Our target was an OmpA-like domain from a Burkholderiaceae protein, a member of a family best known for gripping the bacterial cell wall. Every verdict on binding you'll hear rests on a computed estimate of the interface, and the structures were modelled too; nothing here was measured.

The target's sequence: MLLRGDALFDFDKANLKPAGVRALDEVIDNARGKRFRLVEVAGYTDSIGSDSYNNALSLRRAKSVADYLRAHGLDAERMAVDGFGKSNPVASNATDAGRAQNRRVEIVLEQE

The binder we started from was a nanobody, numbered straight along its chain: QVKLEESGGGSVQTGGSLRLTCAASGRIDSGYAMGWFRQAPGKEREFVSGIRLLSGMTGYADSVKGRFTISRDNAKNTVDLQMNSLKPEDTAIYYCAAKELESFMRDIEGEAYWGQGTQVTVSS

In the starting model, CDR2 lay over a strand surface of the target. There the binder's R52 formed salt bridges with the target's E40 and D82, L54 packed against L38, E40 and E110, S55 hydrogen-bonded to E40, and M57 rested on A42 and F84. In CDR1, D29 paired with R78 and S30 hydrogen-bonded to E110. CDR3 ran beside V81, with E102 and S103 making backbone-to-backbone hydrogen bonds to it, while E100 reached R78 and R106 touched N55. That was our first template. Each round changed a few residues at once, and I'll give you the mutations first so you can place your bet.

The first round combined L to M at position 54, L to I at 101 and R to F at 106. Quick pass on this trio: it seemed to hurt predicted binding, so the template stayed. L54 had been packing on L38, E40 and E110, L101 only grazed M79 to V81, and R106 lay on N55. The variant's own pose was too uncertain to read. Losing arginine's charge and polarity beside N55 may have contributed.

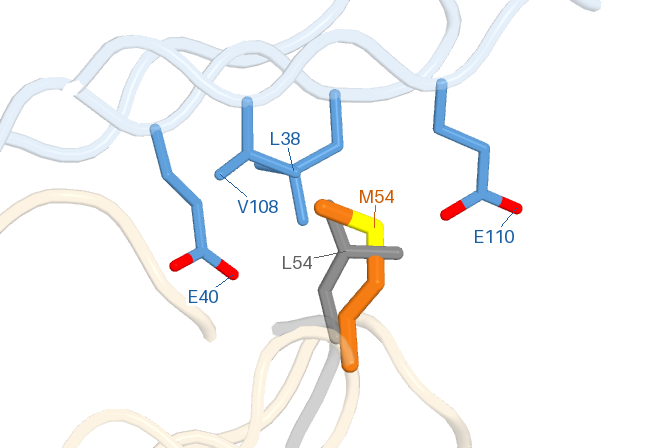
L54M near the target's L38, E40, V108 and E110, with the old side chain in gray, the new one in orange and the target's residues in blue. Here and below, any dashes link polar atoms that lie close in one sampled model; a bond that most other predictions lack is treated as absent in the text.

Next came S to D at position 30, G to V at 31 and L to N at 101. The triple variant showed poorer predicted binding, and the template was kept. S30 had hydrogen-bonded to the target's E110, and G31 sat lightly by L38 and R78. No reliable new contacts could be read, but an aspartate at 30 would put a negative charge near the negative E110, a plausible cost.

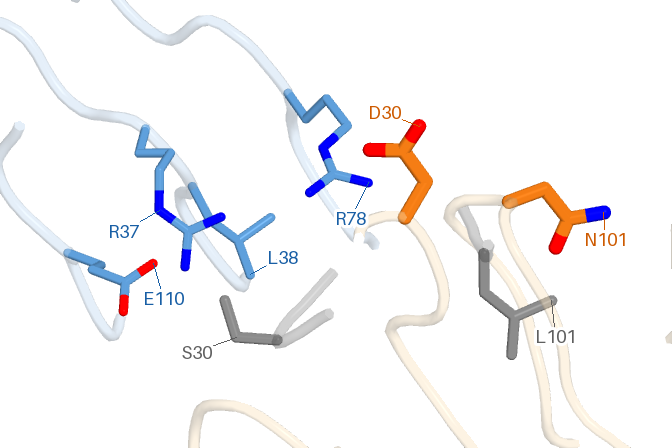
S30D and L101N, laid onto the earlier design's pose, near the target's R37, L38, R78 and E110.

The third round took R to V at position 52, L to Y at 54 and T to S at 58. When these were introduced into the template, predicted binding declined, and we went back. R52 had carried two salt bridges, to E40 and D82, plus a hydrogen bond to the backbone of V41. Valine has no charge to offer those acids, which probably mattered, though the variant's placement was unsure and L54 had changed as well.

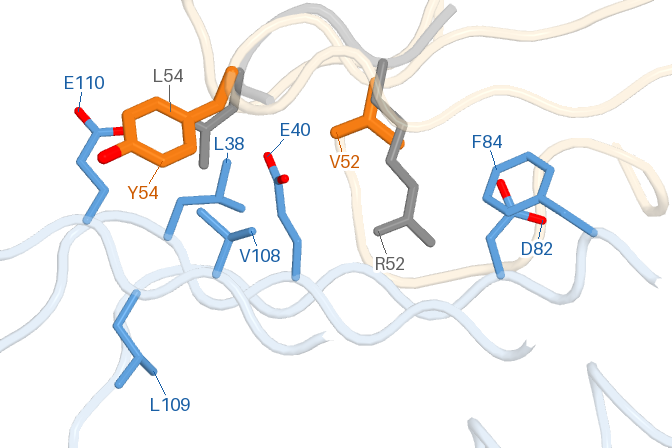
R52V and L54Y near the target's E40, D82, F84, V108 and E110.

Then we had Y to V at position 32, L to Q at 54 and S to I at 55. Together they appeared detrimental to predicted binding, so nothing was carried forward. Y32 had no steady contact with the target. S55, though, hydrogen-bonded to E40 and packed on V108; isoleucine's side chain can't make that hydrogen bond, while glutamine put polarity where L54 had been greasy. Either could have hurt, but the model gave no trustworthy view of the result.

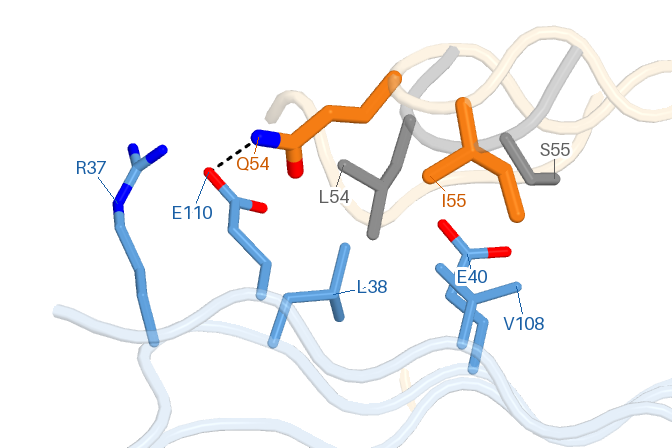
L54Q and S55I near the target's L38, E40, V108 and E110.

Round five offered G to R at position 31, L to A at 54 and S to K at 103. Quick pass on that set: it seemed to hurt predicted binding, and the template held. Position 31 lies near the target's R78, so a second arginine there may have met like charge. Alanine would also leave less bulk at 54. S103 had been bonded to V81 through its backbone. How the mutated residues settled remained unclear.

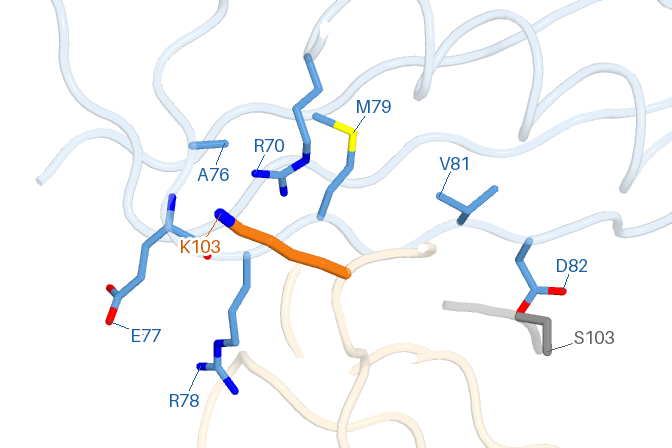
S103K, laid onto the earlier design's pose, near the target's R78, M79, V81 and D82.

In the sixth round the mutations were D to F at position 29, S to E at 55 and L to N at 101. This variant showed poorer predicted binding, and we returned to the template. D29 had formed a salt bridge with R78, which phenylalanine cannot do, and a glutamate at 55 would bring negative charge to the target's E40. Those losses fit the outcome, but with no dependable pose we couldn't divide the blame.

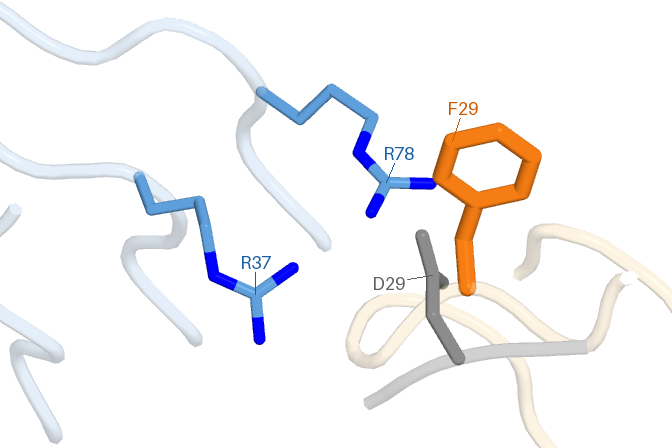
D29F, laid onto the earlier design's pose, near the target's R37 and R78.

The seventh round brought M to F at position 57, T to A at 58 and M to L at 105. When they were introduced into the template, predicted binding improved by a large margin, and the variant became the new template. M57 had touched A42 and F84; F57 packed on those plus E40, E106 and V108. A58 gained a backbone hydrogen bond to N88, L105 now packed on F84, and K65 hydrogen-bonded to S87. R106 let go of N55. The larger aromatic ring at 57 probably helped, but the three changes arrived together.

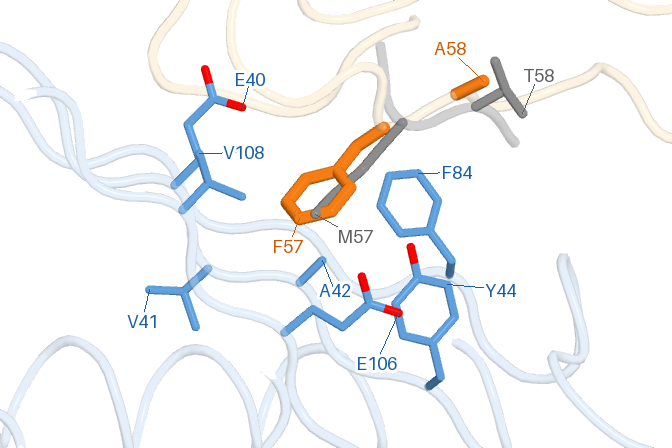
M57F and T58A near the target's E40, A42, F84, E106 and V108.

On that template, we tried L to P at position 54 and A to R at 58. The pair appeared strongly detrimental to predicted binding and was dropped. L54 was now packing on V108 as well as L38, E40 and E110, and A58 held N88 through its backbone. Proline is smaller than leucine and arginine far bulkier than alanine, so the fit may have suffered at both places, though the new pose couldn't be trusted.

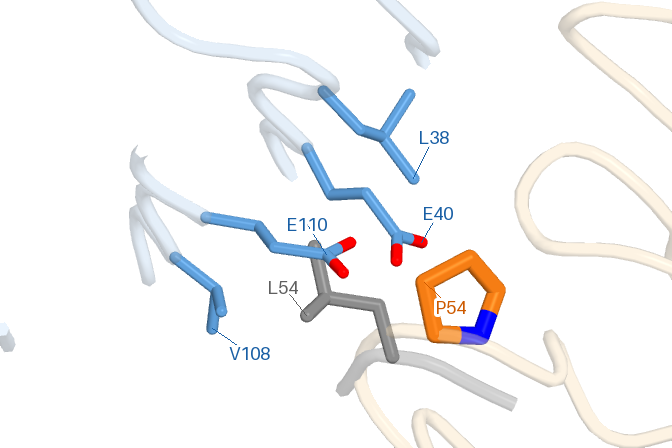
L54P near the target's L38, E40, V108 and E110.

Round nine made S to G at position 30, E to L at 100 and L to F at 101. Quick pass on these: they seemed to hurt predicted binding, and the template stayed. This time the contacts were readable. G30 lost the hydrogen bond to E110, L100 lost the salt bridge to R78, and K65 lost its bond to S87. F101 did pack on R78, but that apparently didn't make up for the lost polar contacts.

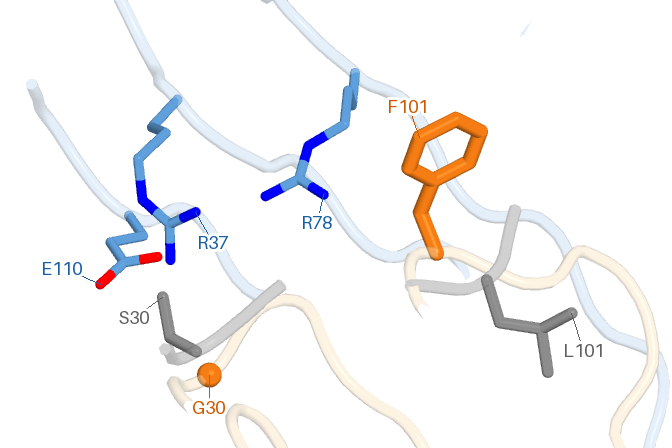
S30G and L101F near the target's R37, R78 and E110.

The tenth round was a foursome: R to Y at position 52, S to D at 55, F to Y at 57 and E to W at 102. The variant showed far poorer predicted binding, so we discarded it. R52 had kept its salt bridge to D82, and S55 its hydrogen bond to E40. Tyrosine gives up the first charge pairing, and aspartate sets a negative charge beside E40. That is a reasonable suspicion, no more, since the modelled pose was unreliable.

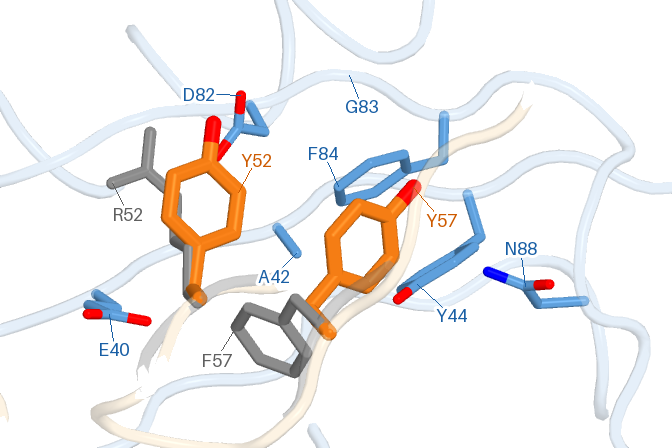
R52Y and F57Y, laid onto the earlier design's pose, near the target's E40, A42, D82, F84 and N88.

Next up were F to K at position 57 and S to Y at 103. When the two were introduced into the template, predicted binding declined, and we kept F57 and S103. K57 did gain a salt bridge with the target's E106, but it no longer packed on E40 or V108. S55 also came off V108, and K65 lost S87. Y103 made only light contacts. One new charge pair seemingly didn't repay the lost aromatic packing.

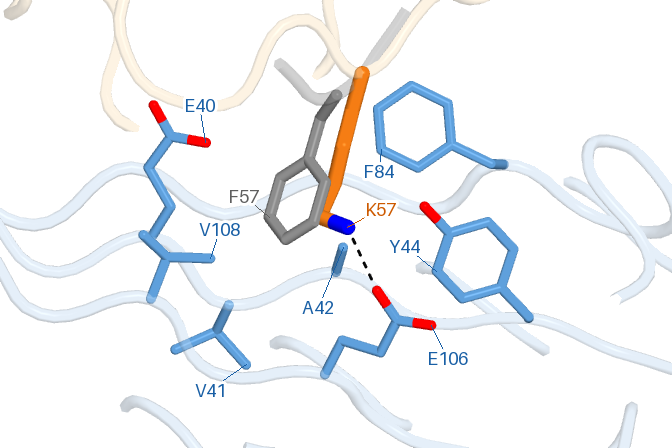
F57K near the target's E40, A42, F84, E106 and V108.

The twelfth round put E to T at position 102 and F to G at 104. Both together appeared beneficial to predicted binding, and they entered the template. E102 had only brushed the strand from R78 to V81, whereas T102 packed on R78, M79 and A80. F104 had packed on L59, and G104 barely met D82. The smaller threonine may simply have fitted closer to the strand; what the glycine did by itself we can't say.

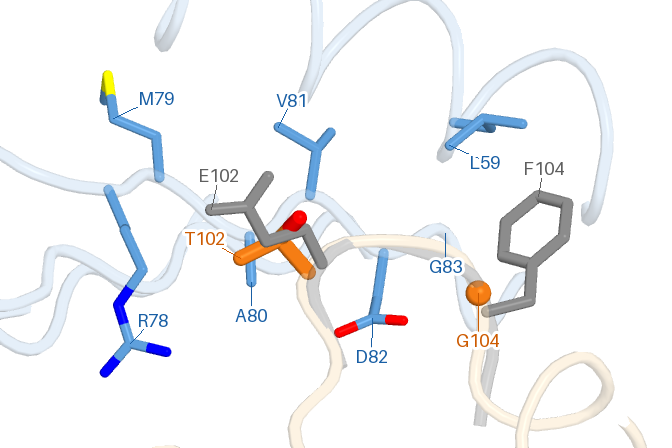
E102T and F104G near the target's L59, R78, M79, A80 and D82.

Then came K to G at position 99, L to V at 101 and G to E at 110. Quick pass on this group: it seemed to help predicted binding, and it became the template. Neither 99 nor 110 touched the target before or after, and V101 only skimmed R78 and A80. Elsewhere, G31 gained a backbone hydrogen bond to R78 and T102 a backbone pairing with V81, while E100 lost its salt bridge to R78. The new backbone bonds may have outweighed that loss.

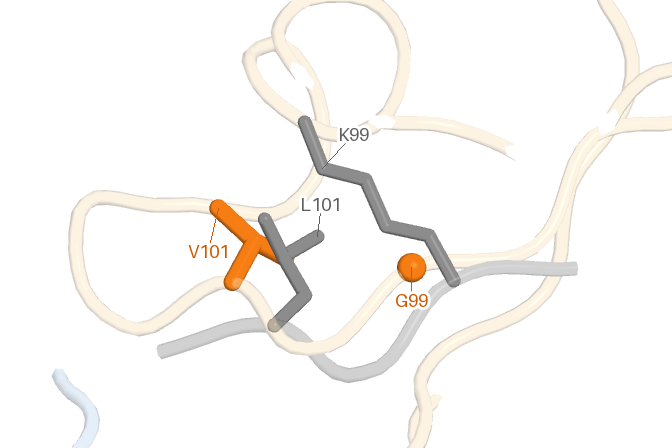
K99G and L101V in CDR3, where no target residue is close enough to be drawn.

The following round tested F to Y at position 57, A to I at 58 and E to S at 100. The variant showed far poorer predicted binding, and the template stood. F57 had been packing across E40, A42, F84, E106 and V108. Tyrosine keeps the ring but adds a polar hydroxyl, and isoleucine is bulkier than alanine; either might have disturbed that patch. The new arrangement was not modelled confidently.

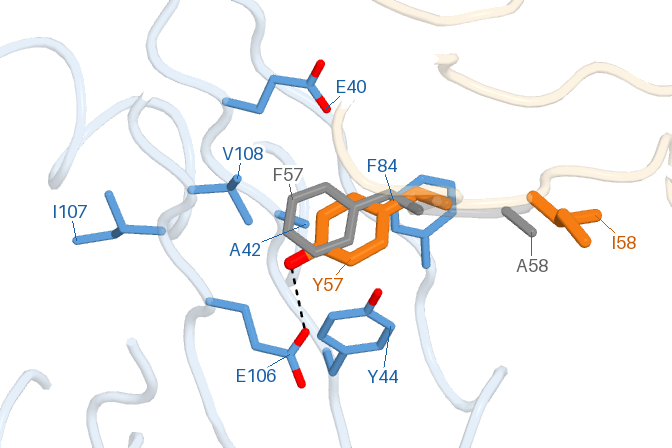
F57Y and A58I near the target's E40, A42, F84, E106 and V108.

Round fifteen had D to N at position 29, F to W at 57 and E to Q at 100. When this set was introduced into the template, predicted binding declined, so we set it aside. On contacts alone you might have bet otherwise: W57 kept all of F57's partners and added a hydrogen bond to E106, and G104 gained a backbone bond with V81. N29 lost a light touch on R37. The contacts don't really explain the drop.

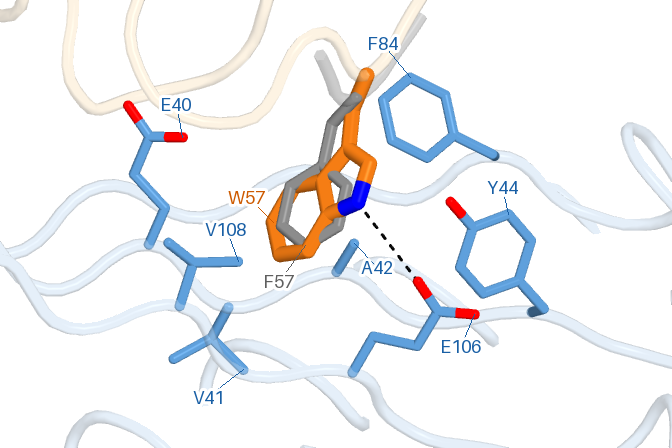
F57W near the target's E40, A42, F84, E106 and V108.

After that we took G to T at position 31, E to L at 100, I to M at 108 and E to Y at 111. The four together appeared beneficial to predicted binding and were carried forward. T31 traded a backbone bond with R78 for packing on R37 and L38, and L100 packed on R78. D62 hydrogen-bonded to N55, and G104 paired with V81 through its backbone. Positions 108 and 111 had no steady target contact. Extra side-chain packing in CDR1 and CDR3 may explain the gain.

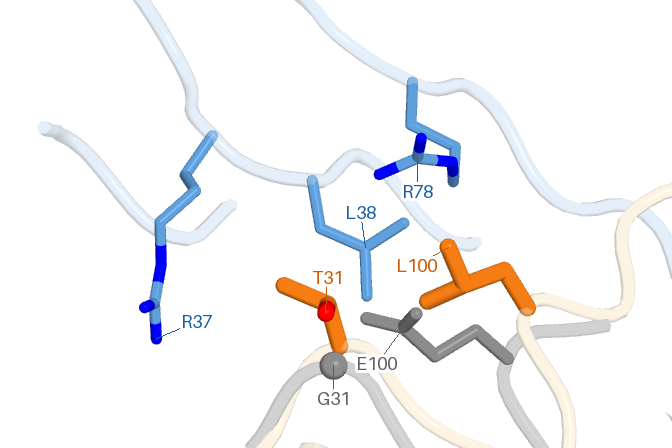
G31T and E100L near the target's R37, L38 and R78.

That last template was the best design overall, with predicted binding far better than the start's: QVKLEESGGGSVQTGGSLRLTCAASGRIDSTYAMGWFRQAPGKEREFVSGIRLLSGFAGYADSVKGRFTISRDNAKNTVDLQMNSLKPEDTAIYYCAAGLVTSGLRDMEEYAYWGQGTQVTVSS

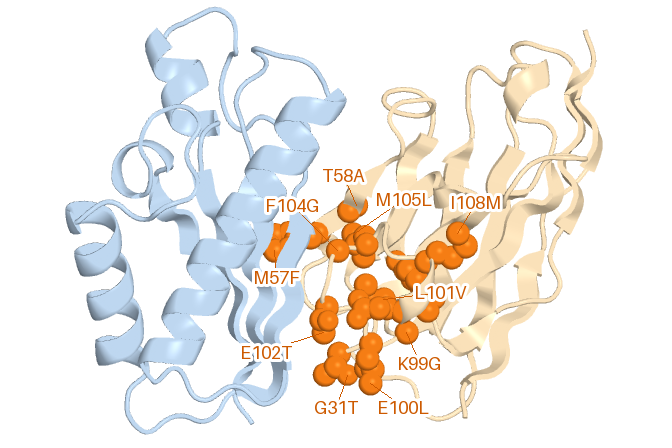
The whole final complex, with the target in pale blue, the binder in pale orange and the side chains that differ from the start as orange spheres.

So what does this target want from a binder? The predictions favor a greasy centre in CDR2 with polar anchors around it. At 57, phenylalanine served best, over A42, F84 and V108; tyrosine, lysine and tryptophan all came in losing sets. At 54, leucine outlasted methionine, tyrosine, glutamine, alanine and proline, though never in a single-mutation test. Position 58 did well with small alanine, and sets with isoleucine or arginine there fell far behind.

Around that centre, charge should complement the target. Keep arginine at 52 for D82 and E40, and serine at 55 beside E40, where sets bringing aspartate, glutamate or isoleucine lost. Keep aspartate at 29, which ended up paired with R37, and serine at 30, near E110.

In CDR3, the predictions favor threonine at 102 and glycine at 104, both pairing with V81 through the backbone, and leucine at 105 against F84. Position 100 is a caution: leucine appeared in one losing set and one winning set, so its value seems to depend on its neighbours. Threonine at 31 also rests on one combined round. Above all, avoid adding acids beside E40 or E110, and don't trade the packing at 57 for a single new polar contact.